Scientist: A phenylalanine sits amid the helices of this site, with a cluster of hydrophobic side chains around it and charged ones at the edges. It belongs to vacuolar protein sorting-associated protein 9A-like from flowering plants, and the binder is a nanobody, numbered sequentially along its chain.

Target: MEGSSPSAPPLAWHHFLDRMRHPSAADLVRSIKSFVVSFSNAAPDPEKDSAAVQEFLANMEAAFRAHTLWAGSSEEELENAGEVIFLYPLQL

Starting nanobody: DVQLVESGGGLVQAGGSLRVSCAASGRTFTIAAMGWFRQAPGKEREFVAAIELLDGNTYYADSVKGRFTISRDSAKNTVYLQMNSLKPEDTAVYYCAADTNYFGFDYGDESTYKYWGQGTQVTVSS

Predicted complex (target, then binder):
């Protein structure tokens, strides 16, 4: 993992975002935004929130892996996508 | 987890109306969508309706379109099924289900839903 600034997304995120703007990814984007909104509205609970976030990230990775736009992506790329999405949710 | 409790079932005359409710508790922020299924005696459980909790998009089985309406409360932890123009063939146990996957988009498929209620009986007499 490169040491990118939290205030600016890394270049790899811009390429990832471009694929997410494709119409065939619309359901994926909607689901991600839905979770982020629901999570943000819930009362904080660090231990239980971590479990919910990890479950969501696992489901998201499986969905990206199954999607043609992300065919052939490495395990590292898909894991990094989860981290970046929660750092930069407003860019969706 | 999530717990689901149905209520509002009962006996109603054909042509009548009934509303069933499903209250979700526990980690309700993890729920992406909620649905209703029903099972008549001797038959397989079948899809009735579903609603996406954030956006409010609704989905219906053909057999209930125009007669049944799914809705949610403002807190998005309770869903309702308003059943109008009831027929004897609507007699069934009605089950509430919750989808916490966010990426299972076939709401008519039981495998989309991780959590299930115990069911509430709806009986439509002729």
């Amino acid at each position: 993992m490169e040491g990118s600034s939290p205030s600016a997304p890394p270049l790899a995120w811009h390429h990832f975002l471009d694929r997410m703007r494709h119409p065939s990814a619309a359901d994926l984007v909607r689901s991600i935004k839905s979770f982020v909104v629901s999570f943000s509205n819930a009362a904080p609970d660090p231990e239980k929130d971590s479990a919910a976030v990890q479950e969501f990230l696992a489901n998201m990775e499986a969905a990206f892996r199954a999607h043609t736009l992300w065919a052939g992506s490495s395990e590292e790329e898909l894991e990094n996508a989860g981290e970046v999405i929660f750092l930069y949710p407003l860019q969706l | 987890d999530v717990q689901l409790v149905e209520s509002g079932g009962g006996l109603v005359q054909a042509g009548g109306s009934l509303r069933v409710s499903c209250a979700a508790s526990g980690r309700t922020f993890t729920i992406a969508a909620m649905g209703w299924f029903r099972q008549a005696p001797g038959k397989e459980r079948e899809f009735v309706a579903a609603i996406e909790l954030l956006d409010g998009n609704t989905y219906y089985a053909d057999s209930v379109k125009g007669r049944f309406t799914i809705s949610r409360d403002s807190a998005k932890n309770t869903v309702y099924l308003q059943m109008n123009s009831l027929k004897p063939e609507d007699t069934a146990v009605y089950y509430c289900a919750a989808d916490t996957n966010y990426f299972g988009f076939d709401y008519g498929d039981e495998s989309t839903y991780k959590y299930w209620g115990q069911g509430t009986q709806v009986t439509v007499s002729s």

Colleague: That phenylalanine is the target's F56, which lies against the binder's CDR3. All the structures here are computed, and so is every verdict on binding. Each step is compared with the parent sequence, the best design so far.

Scientist: Take E52Q with Y102L. The binder's E52, in CDR2, forms a salt bridge with target R30. Y102, in CDR3, hydrogen-bonds through its backbone to target S31 and rests against S31, S34, F35 and F56.

Colleague: The pair brings a large predicted loss, with no reliable binding pose. Glutamine gives up the charge and leucine the aromatic ring, and either could matter.

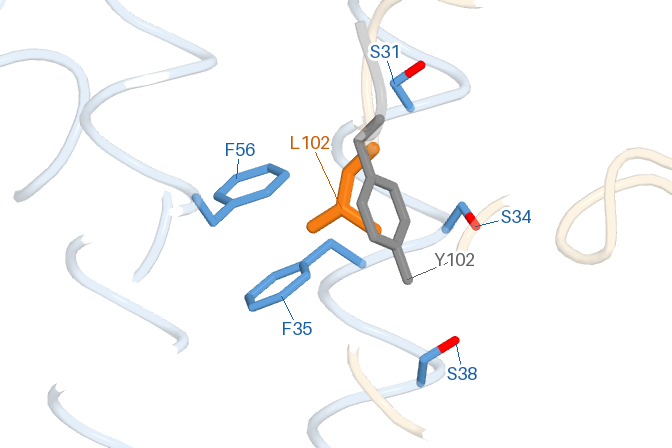
Y102L overlaid on the parent's pose near target S31, F35 and F56, with the old side chain gray, the new one orange and target residues blue. In every panel, a dashed line is a polar contact in that particular model; only those that persist from model to model count as bonds in the text.

Scientist: What about R27W and T100S? R27, in CDR1, hydrogen-bonds to the backbone of target K48 and lies along K48 and A52. T100, in CDR3, grazes target E55 and N59.

Colleague: Again the predicted loss is large, and the placement is uncertain. Tryptophan may suit this polar edge less than a flexible arginine does, though serine's share is unknown.

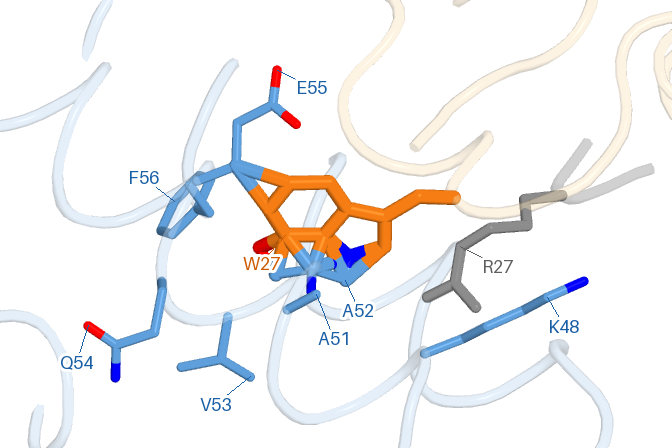
R27W near target K48, A51 and A52.

Scientist: And L54G with F105I? L54, in CDR2, touches target S34 and V37, while F105, in CDR3, touches target D27 and S31.

Colleague: They give a predicted gain and enter the parent sequence. G54 only brushes S34, and I105 has no lasting contact. Elsewhere, R27 gains a salt bridge to target D49 and T100 a hydrogen bond to target E55, while Y102 loses its packing against S31. Trimming bulk may let the loops settle differently, but neither substitution can be credited alone.

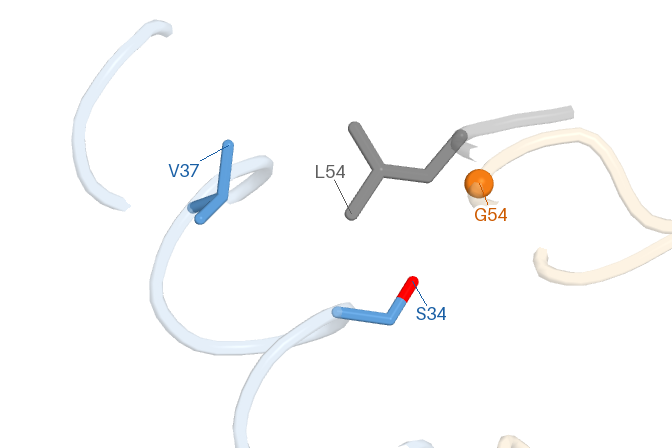
L54G beside target S34 and V37.

Scientist: How do F29Y and Y102N fare? F29, in CDR1, nestles among target F35, S38, F39, A42 and A52. Y102 still covers S34, F35 and F56.

Colleague: No credible pose emerges, a large predicted loss. Both substitutions bring polar groups to hydrophobic surfaces, where shedding water is probably costly.

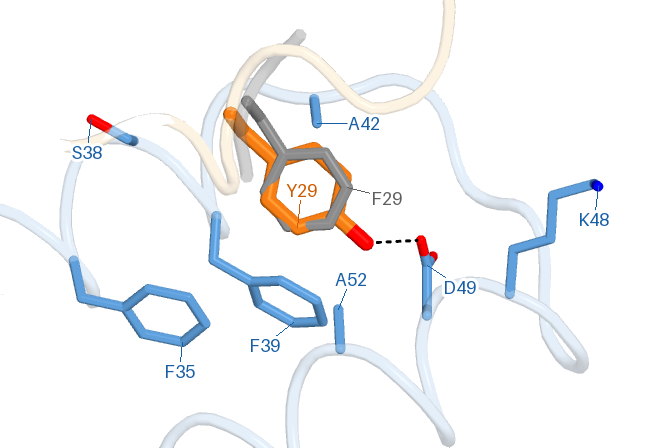
F29Y among target F35, F39, A42 and A52.

Scientist: Consider R27E and F29G. R27 now pairs with target D45 and D49 and leans on K48, and F29 fills its hydrophobic patch.

Colleague: That is a predicted loss. E27 makes no stable contact, and G29 merely skims target S38 and F39. The acidic edge probably repels glutamate, and glycine has no side chain to replace the ring.

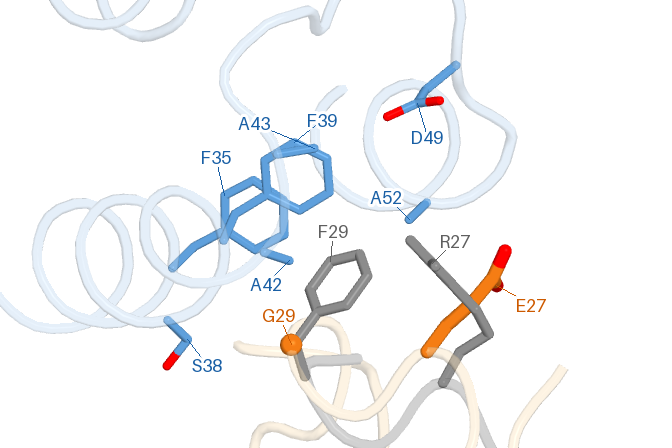
F29G and R27E with target F35, F39 and D49.

Scientist: What of D55R and F103A? The binder's D55, in CDR2, forms a salt bridge with target R30. F103, in CDR3, sits among target L28, S31, I32, F56, N59, M60 and A63.

Colleague: They produce a predicted loss, and the nanobody docks differently. R55 pairs with target D49, and A103 touches V37. Removing the ring and reversing the charge may both undermine the earlier arrangement.

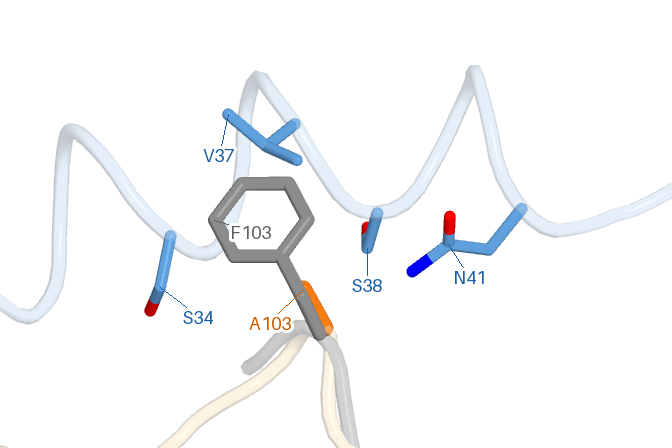
F103A near target S34, V37 and N41, with the old binder overlaid on the new pose.

Scientist: Suppose CDR3 takes N101M and F103P. N101 rests on target N59, next to the pocket holding F103.

Colleague: A large predicted loss follows, without a dependable pose. Proline constrains the backbone and cannot reach as far as phenylalanine, which could explain it, though methionine may contribute.

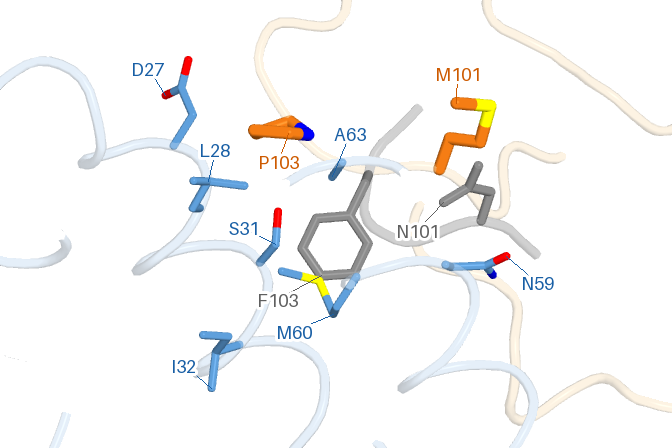
F103P and N101M near target L28, I32, N59 and M60.

Scientist: And T30I with Y102I? T30, in CDR1, hardly reaches target A52, while Y102 lies across F35 and F56.

Colleague: The complex becomes uncertain, and the predicted loss is large. Isoleucine is hydrophobic, but its branched shape may be a poor replacement for a flat ring. T30I cannot be judged separately.

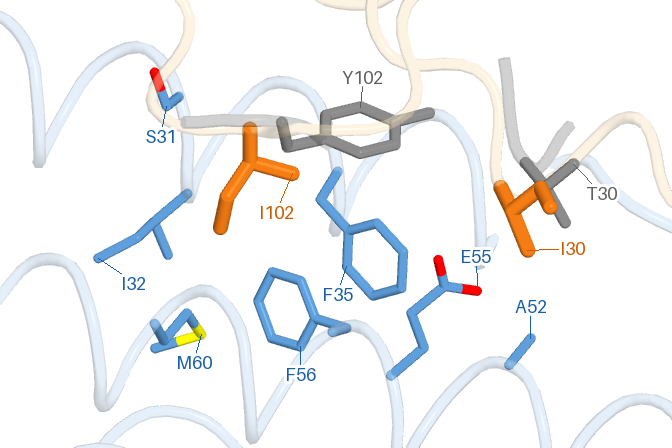
Y102I and T30I with target F35, A52 and F56.

Scientist: What happens with F29Y and F103L? F29 meets target F35 and F39, and F103 meets L28, I32, F56 and M60.

Colleague: Modest as they look, they cause a large predicted loss and leave no convincing pose. The added hydroxyl may crowd one site, or leucine may underfill the other.

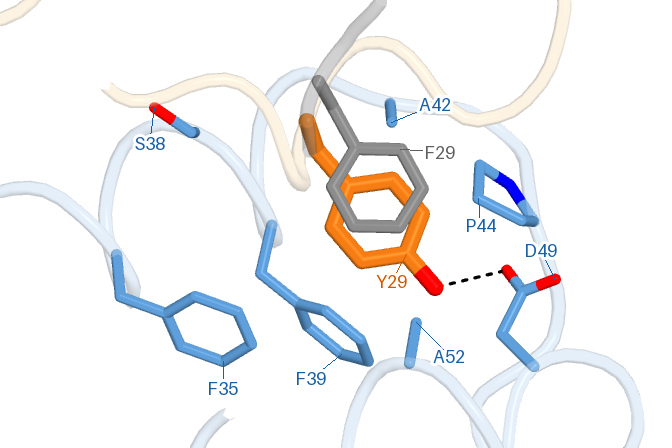
F29Y beside target F35, F39 and P44.

Scientist: How about R27Q and F29L, replacing the arginine at target D45 and D49 and the ring at F35 and F39?

Colleague: The result is a predicted loss. Q27 just brushes target A51. L29 keeps S38, F39 and A52 but loses F35 and A42. Both the missing charge and the smaller hydrophobic footprint are plausible causes.

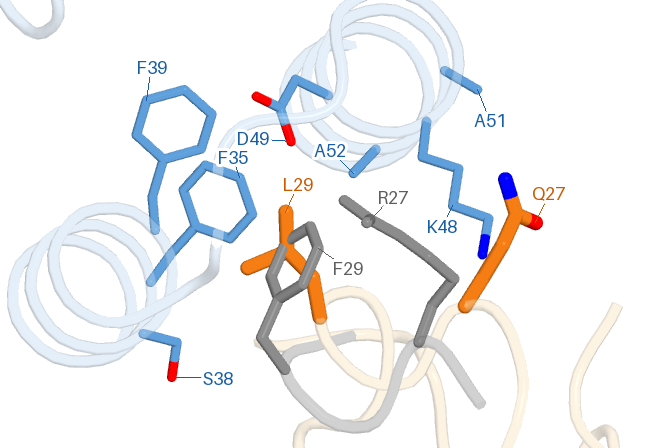
F29L and R27Q near target F39, D49, A51 and A52.

Scientist: Then R27K and F103M? R27 bridges to the target's aspartates, and F103 occupies the pocket by I32 and M60.

Colleague: It is a large predicted loss, with no trustworthy placement. Lysine keeps the charge and methionine the hydrophobicity, so shape may matter too, whether arginine's broad guanidinium group or phenylalanine's rigid ring.

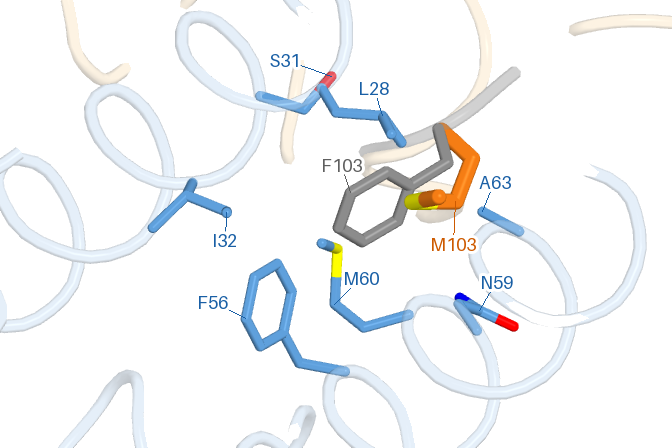
F103M among target L28, I32, F56 and M60.

Scientist: What about G54L with Y102I? G54 scarcely meets target S34, and Y102 contacts S34, F35 and F56.

Colleague: Here too the predicted loss is large and the docking unresolved. The starting design holds a pose with leucine at 54, so suspicion falls mainly on Y102I.

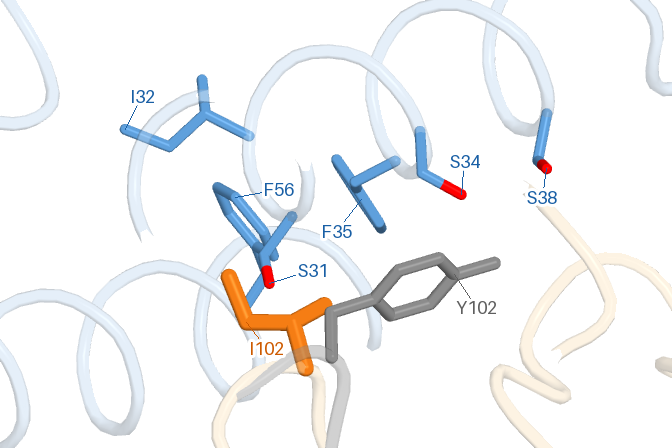
Y102I overlaid on the parent's pose near target S31, F35 and F56.

Scientist: And T30L with Y102F? T30 is at the fringe of target A52, and Y102 has its ring on F35 and F56 and its backbone bonded to S31.

Colleague: They amount to a predicted loss. F102 retains the tyrosine's contacts, suggesting that the ring supports the pose. L30 now presses on target A52, and F29 loses that contact. The cost could come from this displacement or from the missing hydroxyl.

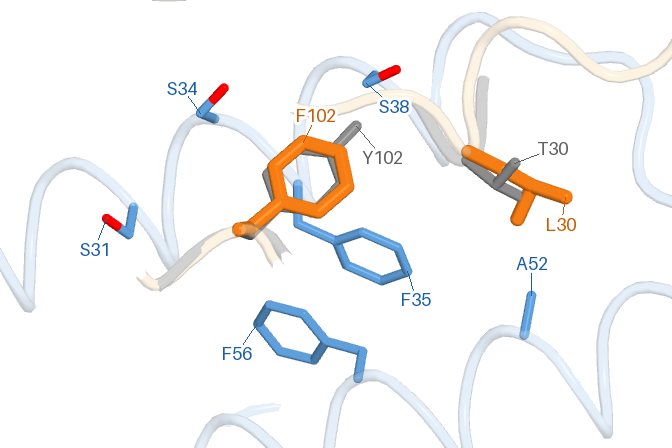
Y102F and T30L with target S31, F35, A52 and F56.

Scientist: Take D55I and F103L. D55 pairs with target R30, and F103 reaches in between L28, I32 and F56.

Colleague: The prediction is a large loss, with no settled pose. Leucine may again fit the pocket poorly, but the salt bridge is removed at the same time.

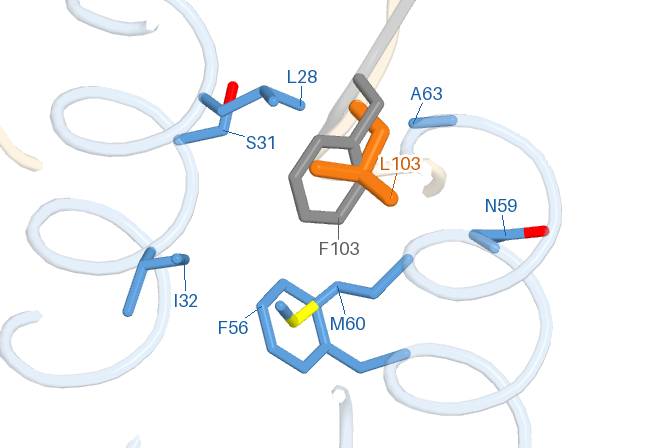
F103L among target L28, I32, F56 and M60.

Scientist: How do R27Q and Y102S do? R27 engages target D45 and D49, while Y102 spans F35 and F56.

Colleague: They lead to a large predicted loss, and no pose is reliable. R27Q still allows a pose when paired with F29L, so the small, polar serine is the likelier reason it disappears.

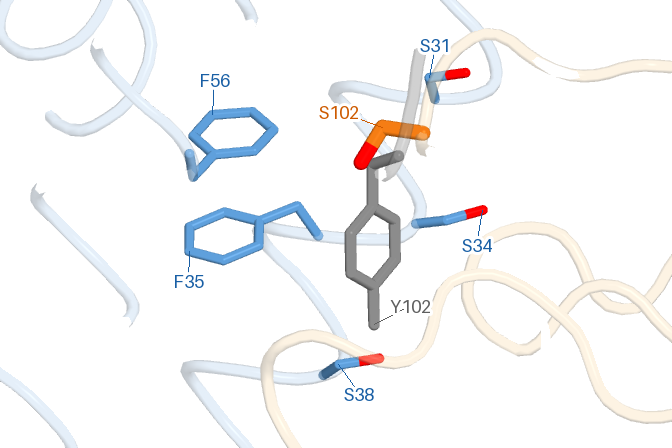
Y102S beside target S34, F35 and F56.

Scientist: And R27W with Y102M, changing those same contacts with the target's aspartates and phenylalanines?

Colleague: Another large predicted loss results, with the binder's position in doubt. Tryptophan cannot form salt bridges, and methionine probably covers the aromatic surface less well than a ring.

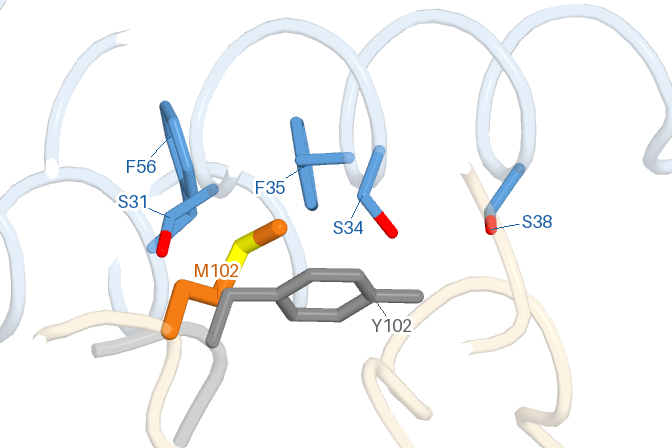
Y102M beside target S34, F35 and F56.

Scientist: What of E52R and G54Q in CDR2? In the parent sequence, E52 no longer has a steady contact, and G54 grazes target S34.

Colleague: This step yields a predicted gain, and both substitutions are kept. R52 forms a salt bridge with target D27. Q54 lies against target S31 and hydrogen-bonds to it, including its backbone, and Y102 packs against S31 again. These additions seem to outweigh the like charges now close together, binder R52 by target R30 and binder D55 by target D27. The separate contributions are unknown.

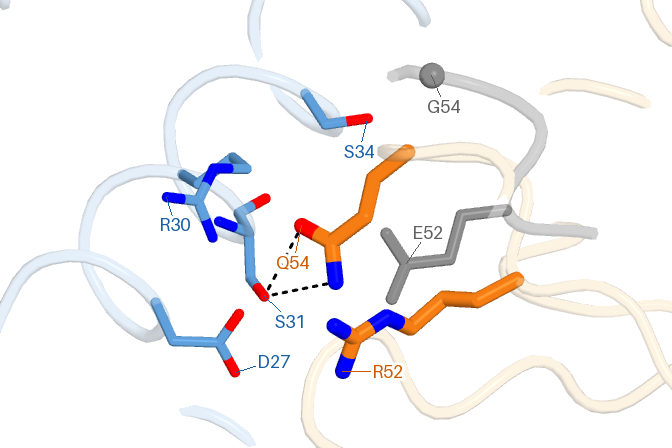
G54Q and E52R with target D27, R30 and S31.

Scientist: Which design comes out best overall?

Colleague: That one, which differs from the start by E52R, L54Q and F105I: DVQLVESGGGLVQAGGSLRVSCAASGRTFTIAAMGWFRQAPGKEREFVAAIRLQDGNTYYADSVKGRFTISRDSAKNTVYLQMNSLKPEDTAVYYCAADTNYFGIDYGDESTYKYWGQGTQVTVSS

It represents a large predicted gain over the starting nanobody, although confidence in its interface is only moderate.

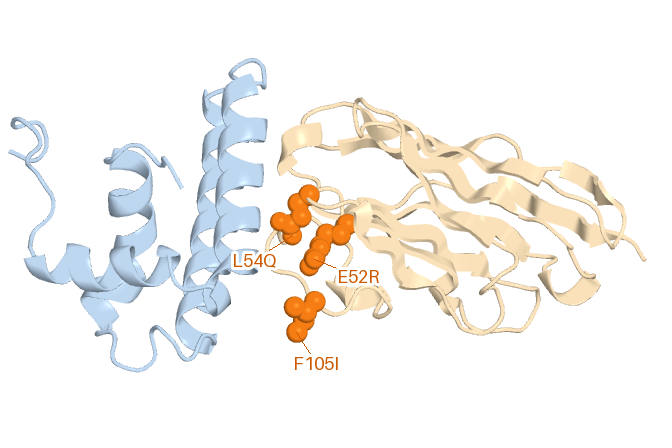
The whole final complex, with the target pale blue, the binder pale orange and side chains that differ from the start as orange spheres.

Scientist: So what does this target want from a binder?

Colleague: The predictions favor an aromatic core: F29 against target F35 and F39, Y102 across F35 and F56, and F103 in the pocket lined by L28, I32, F56 and M60. Around it, they favor arginine at 27 facing target D49, arginine at 52 facing target D27, and glutamine at 54 hydrogen-bonding to S31. The binder's T100 and K114 engage target E55, and its framework D1 pairs with K48.

They disfavor aliphatic or small polar replacements for the rings, tyrosine at 29, larger hydrophobic residues at 30, and other side chains at 27. Those substitutions all come in pairs, so the individual costs are inferred. The most consistent pattern is that every step altering R27, F29, Y102 or F103 brings a predicted loss, so the predictions favor keeping those residues and adding polar contacts from CDR2.